TonB is a bacterial energy transducer that powers nutrient uptake across the outer membrane. The sequence used here, possibly a single domain, is: MLLGHLEQHRRYPRGAERLRQQGVAYVRFAVDRQGNARNIRIGQSSGHPLLDAETLETVRRGSPVPAPPPEIGGDPVEVMVPVAFFIRRR

The site of interest is a surface of β-strands, bordered by loops and a stretch of helix. The binder is a nanobody with three variable loops, CDR1 to CDR3, and it starts as: QVQLQESGGGLVQAGGSLRLSCAASGSSGIPYSMGWYRQAPGKQREFVAISIPERDFYAGSVKGRFTISRDNAKNTVYLQMNSLEPEDTAVYYCNVLVGLKLYWGQGTQVTVSA

Backbone model:
Amino acid sequence: MLLGHLEQHRRYPRGAERLRQQGVAYVRFAVDRQGNARNIRIGQSSGHPLLDAETLETVRRGSPVPAPPPEIGGDPVEVMVPVAFFIRRR
Amino acid sequence: QVQLQESGGGLVQAGGSLRLSCAASGSSGIPYSMGWYRQAPGKQREFVAISIPERDFYAGSVKGRFTISRDNAKNTVYLQMNSLEPEDTAVYYCNVLVGLKLYWGQGTQVTVSA
């Protein structure tokens, strides 16, 4: 699952954590048949520039991502996925 | 285009429970993600919970009290809200991601009295 893969590469920005910023950034990018992520940009802002910037870096660090399954046609395949940031109570 | 209809809001005393529903219609595809946001008077809309096919995420303030679930056959997402607090008072909006477009509902009011 692409989102699970991206979660492994997500880091909570230090500045956003100190400010207790939370939210979901929706990131849009193209995935080729080898899983390379290209044209990475924010589709819907989280409302927090630090979280948006980390979202972009999460996709870059996580490339190559899981390749699109064969039943999803196209090369590259455009996707948009949510990247969530939340503060744990513990 | 996709139409979203929230329901299940209302007035409840602190400690009570409510279940929100949001049905998506007008789309030929299953939403990739379905989620809930809320907006209290005078505040910005904030994330509450989001569900993707195999995983759910919650804002820290609601984790352990709220449960998101979905019925893909009906394109419907639910939010079970337990142990409600006055600070949960807000208009709750659902959203869904279908393809490359994010759709929003009109909202349902939740009011939690002390």

Numbering is sequential along each chain, with no antibody scheme. All structures are computed, and each change in binding reflects how a prediction rates the interface, with nothing measured. Each round is compared with the parent sequence, the best design so far.

## Round 1: position 102

Glycine in place of Leu102, in CDR3, is predicted to impair binding. Neither the starting nanobody nor the variant docks reliably, so contacts cannot tell us why.

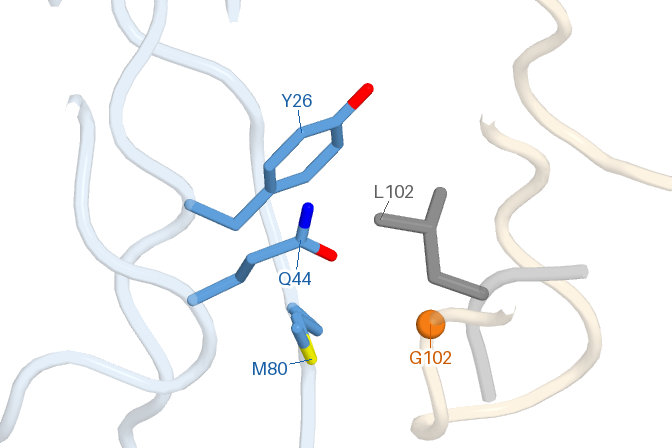
Glycine in place of Leu102 near TonB's Tyr26, Gln44 and Met80, with the old side chain gray, the new orange and target residues blue. In every panel, a dashed line is a polar contact in that particular model; the description keeps to bonds found in a majority of the models.

## Round 2: positions 52, 58 and 95

Leucine in place of Ile52 and histidine in place of Tyr58, both in CDR2, with phenylalanine in place of CDR3's Asn95, give what is expected to be a weaker binder. The pose remains uncertain, and the substitutions cannot be judged separately.

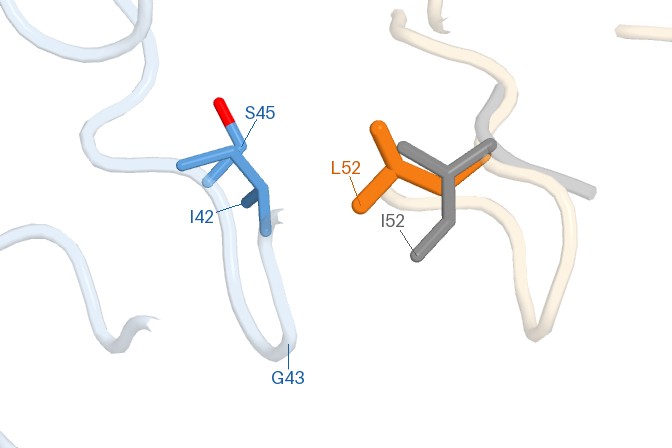
Leucine in place of Ile52 near TonB's Ile42, Gly43 and Ser45, with the old binder overlaid on the new pose.

## Round 3: position 97

Aspartate in place of Leu97, in CDR3, is predicted to destabilize the complex. There is still no dependable pose to explain the result, and the starting sequence remains the parent.

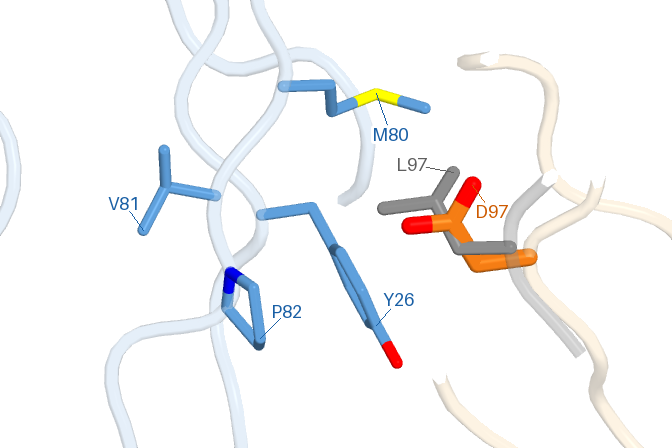
Aspartate in place of Leu97 near TonB's Tyr26, Met80, Val81 and Pro82.

## Round 4: position 32

Isoleucine in place of Tyr32, in CDR1, is predicted to improve binding greatly. A well-defined pose now appears, with Ile32 resting against TonB's Pro82. A compact, nonpolar side chain plausibly fits the proline ring better than a long, hydroxyl-tipped aromatic. This becomes the parent sequence.

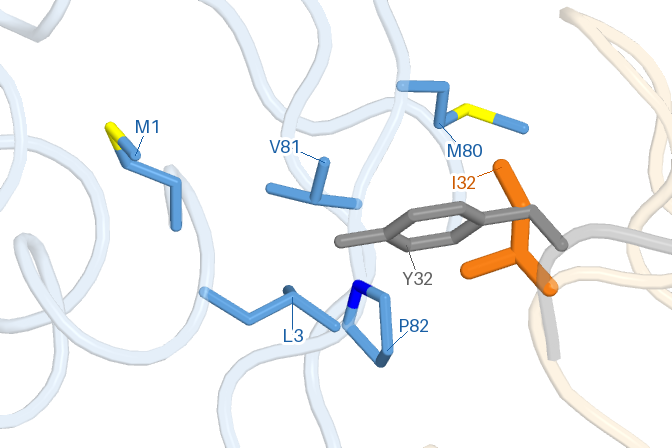
Isoleucine in place of Tyr32 near TonB's Met1, Leu3, Met80, Val81 and Pro82.

## Round 5: position 97

With tyrosine in place of Leu97, the nanobody is expected to be a far weaker binder. Leucine lies against TonB's Tyr26 and Met80, whereas the variant has no settled pose. Tyrosine is probably too bulky for this nonpolar spot, which would also be a poor home for the aspartate of round 3.

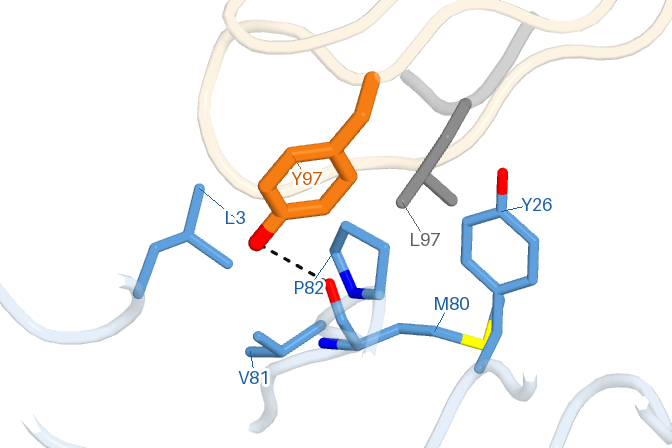
Tyrosine in place of Leu97 near TonB's Leu3, Tyr26, Met80, Val81 and Pro82.

## Round 6: positions 50 and 102

Serine in place of CDR2's Ile50, with tyrosine in place of Leu102, is predicted to destabilize the complex severely. In the parent, Ile50 meets TonB's Val24, and Leu102 meets its Tyr26 and Gln44. The variant no longer docks reliably. Lost nonpolar surface at 50, added bulk at 102, or both could be responsible.

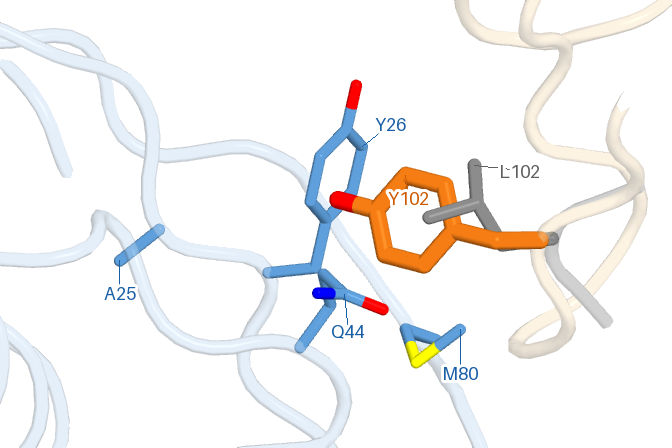
Tyrosine in place of Leu102 near TonB's Ala25, Tyr26, Gln44 and Met80, with the variant overlaid on the earlier pose.

## Round 7: positions 57 and 59

Lysine in place of Phe57 and asparagine in place of Ala59, both in CDR2, are predicted to stabilize the complex. Lysine keeps phenylalanine's contact with TonB's Ala84 and Phe86 and adds a salt bridge to its Glu7, as a hydrocarbon chain with a charged tip can. Asn59 hydrogen-bonds to TonB's Gln22, where alanine had no lasting contact. The nanobody's framework Tyr37 also gains a hydrogen bond to TonB's Tyr26. Both substitutions are carried forward.

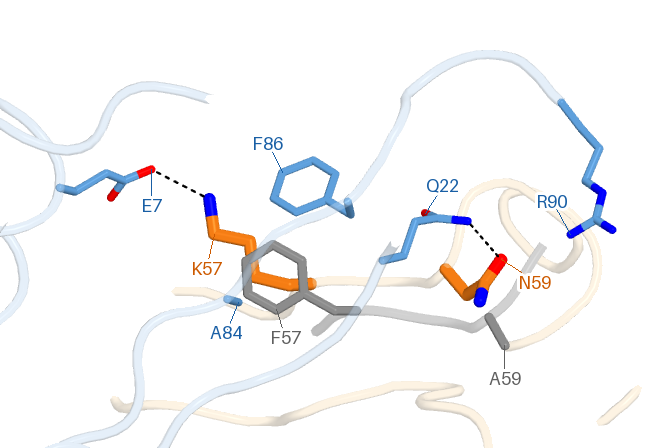
Lysine in place of Phe57 and asparagine in place of Ala59 near TonB's Glu7, Gln22, Ala84, Phe86 and Arg90.

## Round 8: positions 53, 100 and 101

Tyrosine in place of CDR2's Pro53, valine in place of Leu100 and asparagine in place of Lys101, the latter two in CDR3, yield an expected stronger binder. Tyr53 reaches TonB's Leu3, which proline was not holding. Val100 keeps leucine's contacts with TonB's Arg28, Glu78, Val79 and Met80, while Asn101 gives up lysine's glancing touch on Met80. Elsewhere, the nanobody's Leu97 gains contact with TonB's Pro82, and its Trp104 hydrogen-bonds to TonB's Gln44. Credit cannot be divided, and all three enter the parent sequence.

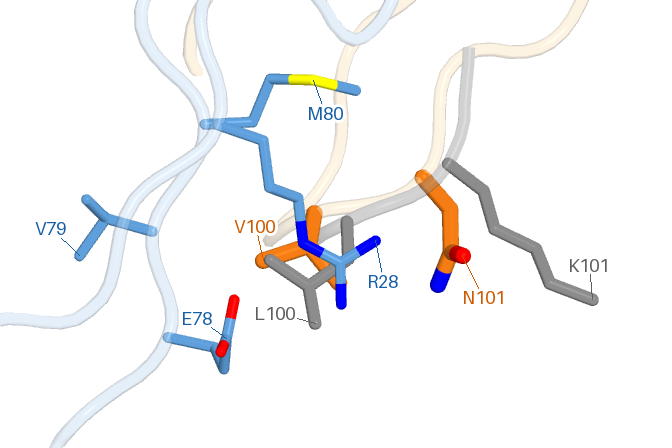
Valine in place of Leu100 and asparagine in place of Lys101 near TonB's Arg28, Glu78, Val79 and Met80.

## Round 9: positions 54, 57 and 98

Binding is predicted to be impaired by aspartate in place of CDR2's Glu54, tyrosine in place of Lys57 and isoleucine in place of CDR3's Val98. Positions 54 and 98 make no persistent contact before or after. Tyr57 trades the salt bridge with TonB's Glu7 for a hydrogen bond, possibly a poorer match for that charge. The nanobody also loses hydrogen bonds to TonB's Gln22 and Tyr26, despite forming others.

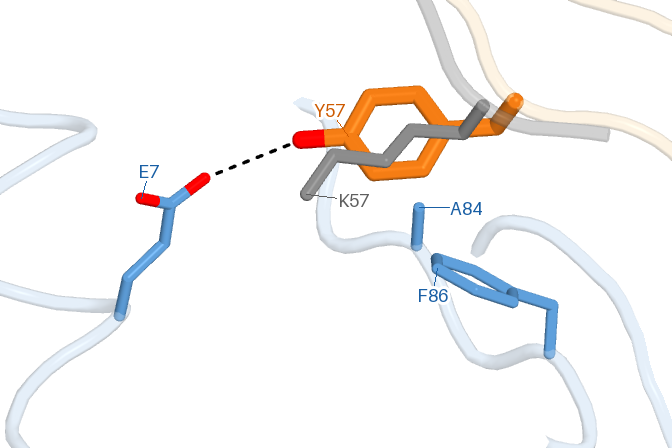
Tyrosine in place of Lys57 near TonB's Glu7, Ala84 and Phe86.

## Round 10: positions 59 and 98

Alanine in place of Asn59, with isoleucine in place of Val98, is expected to make a much weaker binder. Alanine only brushes TonB's Gln22 and has no side-chain group to hydrogen-bond with it. Ile98 stays off the target, yet the nanobody's Trp104 lets go of TonB's Gln44.

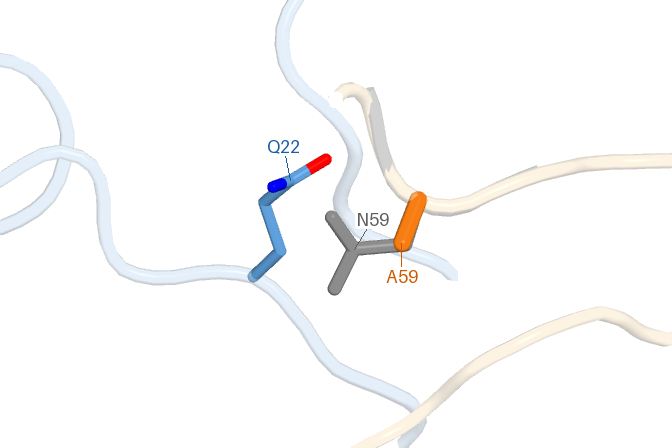
Alanine in place of Asn59 near TonB's Gln22.

## Round 11: positions 53, 97 and 100

Proline in place of Tyr53, proline in place of Leu97 and threonine in place of Val100 are predicted to impair binding sharply. Pro53 still touches TonB's Leu3, but Pro97 keeps the target's Tyr26 while losing Met80 and Pro82. Thr100 hydrogen-bonds to TonB's Arg28 but leaves its Glu78, Val79 and Met80. Reduced CDR3 packing is a likely cause, though no substitution is isolated.

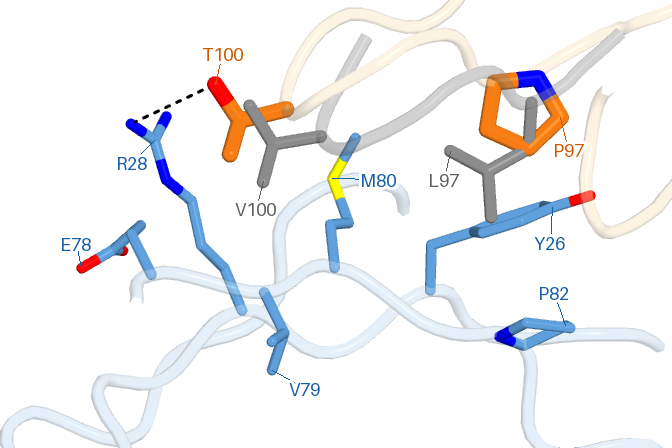
Threonine in place of Val100 and proline in place of Leu97 near TonB's Tyr26, Arg28, Glu78, Val79, Met80 and Pro82.

## Round 12: positions 57 and 98

Together, tyrosine in place of Lys57 and isoleucine in place of Val98 are predicted to destabilize the complex. The tyrosine lies on TonB's Ala84 and Phe86, but the salt bridge to its Glu7 is gone, as is the bond from the nanobody's Tyr37 to TonB's Tyr26. Ile98 again finds no partner.

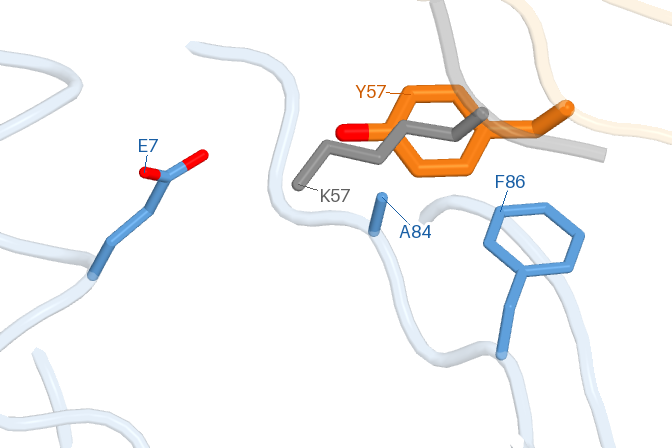
Tyrosine in place of Lys57 beside TonB's Glu7, Ala84 and Phe86.

## Round 13: positions 53 and 58

A weaker binder is expected from phenylalanine in place of Tyr53 with arginine in place of Tyr58. Phe53 loses hold of TonB's Leu3. Where Tyr58 only grazed the target's Gln22 and Phe86, arginine contacts Phe86 and pairs with Glu7, but approaches the positive Arg10. The nanobody's Lys57 and Asn59 lose their partners, so the new salt bridge seems merely to replace an existing one.

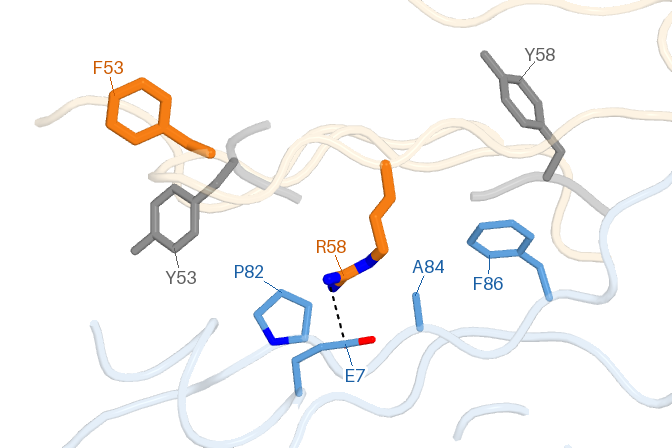
Arginine in place of Tyr58 and phenylalanine in place of Tyr53 near TonB's Glu7, Pro82, Ala84 and Phe86, with the old binder overlaid on the new pose.

## Round 14: positions 29 and 56

Leucine in place of CDR1's Gly29 and leucine in place of CDR2's Asp56 leave predicted binding essentially unchanged. Neither position engages TonB before or after, so the added nonpolar surface presumably goes unused. The parent sequence stays.

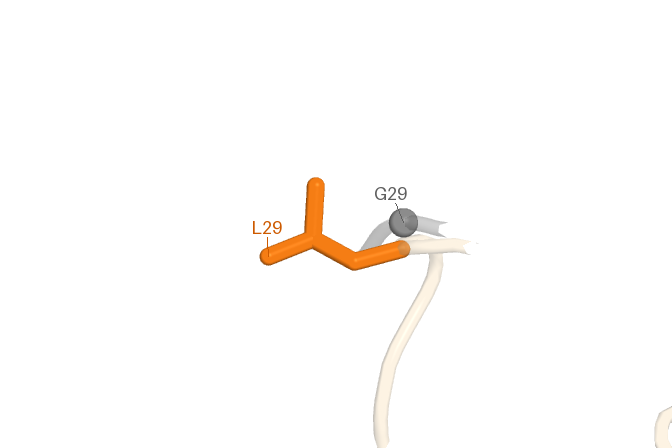
Leucine in place of Gly29, with no target residue close enough to draw.

## Round 15: position 57

On its own, tyrosine in place of Lys57 is predicted to impair binding. The ring covers TonB's Ala84 and Phe86, but the salt bridge to its Glu7 disappears, along with the nanobody's Tyr37 bond to TonB's Tyr26. With rounds 7, 9 and 12, this suggests that positive charge is worth more here than aromatic packing.

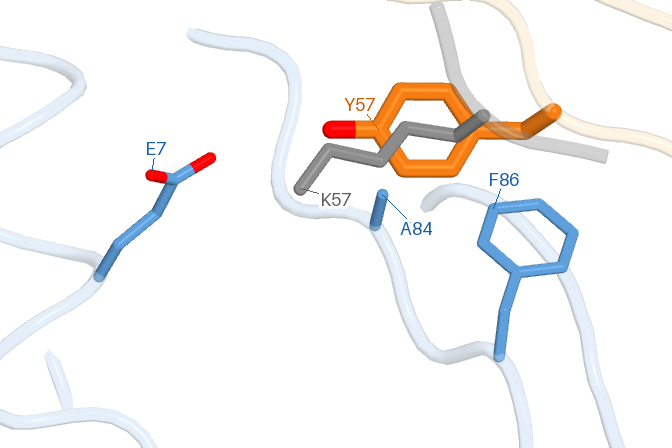
Tyrosine in place of Lys57, shown with TonB's Glu7, Ala84 and Phe86.

## Round 16: position 59

Alanine in place of Asn59, alone, is predicted to destabilize the complex. The hydrogen bond to TonB's Gln22 gives way to a faint touch, which likely explains the loss. The drop is milder than in round 10, suggesting that Ile98 added an indirect cost there.

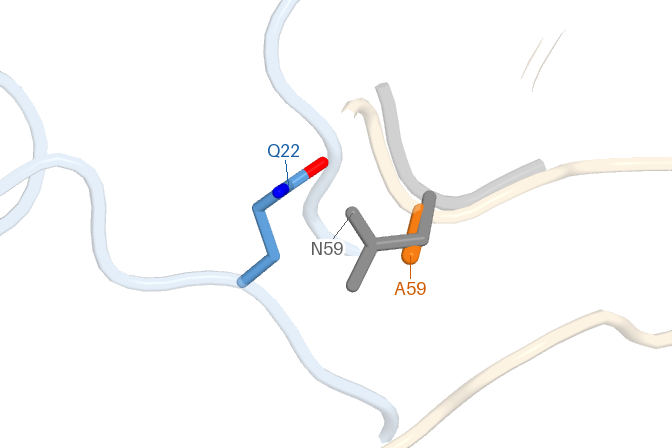
Alanine in place of Asn59 beside TonB's Gln22.

## Round 17: position 33

Threonine in place of Ser33, in CDR1, is expected to give a far weaker binder. Serine just grazes TonB's Tyr26 and Pro82, whereas threonine hydrogen-bonds to the first and presses on the second. However, the nanobody's Tyr37 and Asn95 lose their hydrogen bonds to that tyrosine, and its Leu97 leaves the proline. The extra methyl group may crowd a tight junction.

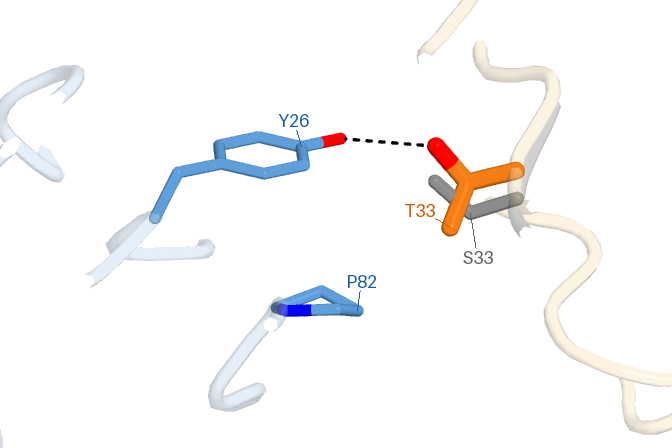
Threonine in place of Ser33 near TonB's Tyr26 and Pro82.

## Round 18: position 52

Tryptophan in place of Ile52 is predicted to destabilize the complex greatly. It keeps isoleucine's contact with TonB's Pro82 and reaches its Leu3 too, but the nanobody's Leu97 loses Pro82 and its Trp104 loses the hydrogen bond to TonB's Gln44. The large ring may push the nanobody out of position.

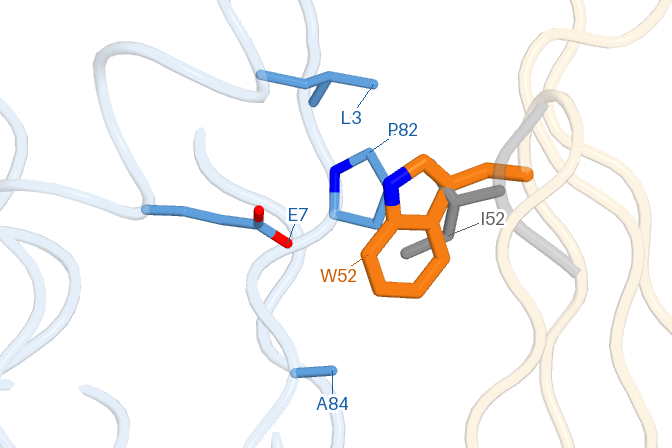
Tryptophan in place of Ile52 near TonB's Leu3, Glu7, Pro82 and Ala84.

## What TonB asks of a binder

The best design comes from round 8 and carries Ile32, Tyr53, Lys57, Asn59, Val100 and Asn101. It has a confidently modelled interface and is expected to be a far stronger binder than the start: QVQLQESGGGLVQAGGSLRLSCAASGSSGIPISMGWYRQAPGKQREFVAISIYERDKYNGSVKGRFTISRDNAKNTVYLQMNSLEPEDTAVYYCNVLVGVNLYWGQGTQVTVSA

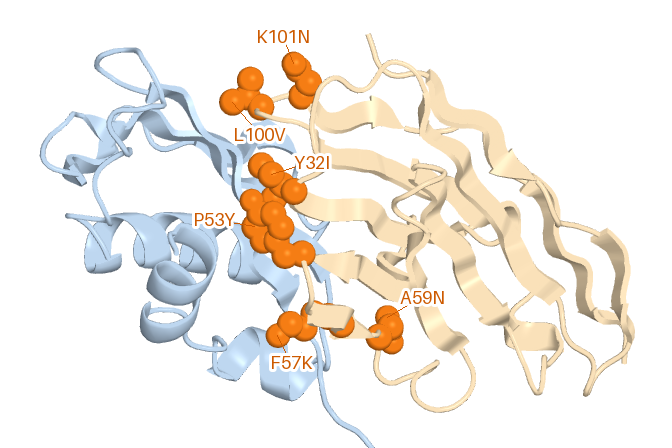
The whole final complex, with TonB pale blue, the nanobody pale orange and side chains that differ from the start as orange spheres.

The predictions favor medium-sized aliphatic side chains against TonB's strands: the nanobody's Ile32, Ile52 and Leu97 around the target's Pro82, Leu97 and Leu102 on its Tyr26, Ile50 on its Val24, and Val100 by its Met80. A small serine at nanobody position 33 appears to leave room for Tyr37 and Asn95 to hydrogen-bond to TonB's Tyr26.

Around this core, they favor lysine at 57 to pair with TonB's Glu7, which the nanobody's Arg55 also engages, and asparagine at 59 for TonB's Gln22. Tyr53 against the target's Leu3 belongs to the best design, though it is never tested alone.

They disfavor extra bulk at nanobody positions 33, 52 and 97, tyrosine at 32 or 57, and alanine at 59. Above all, a new contact tends not to pay when it displaces those already holding TonB's Tyr26, Pro82 or Glu7.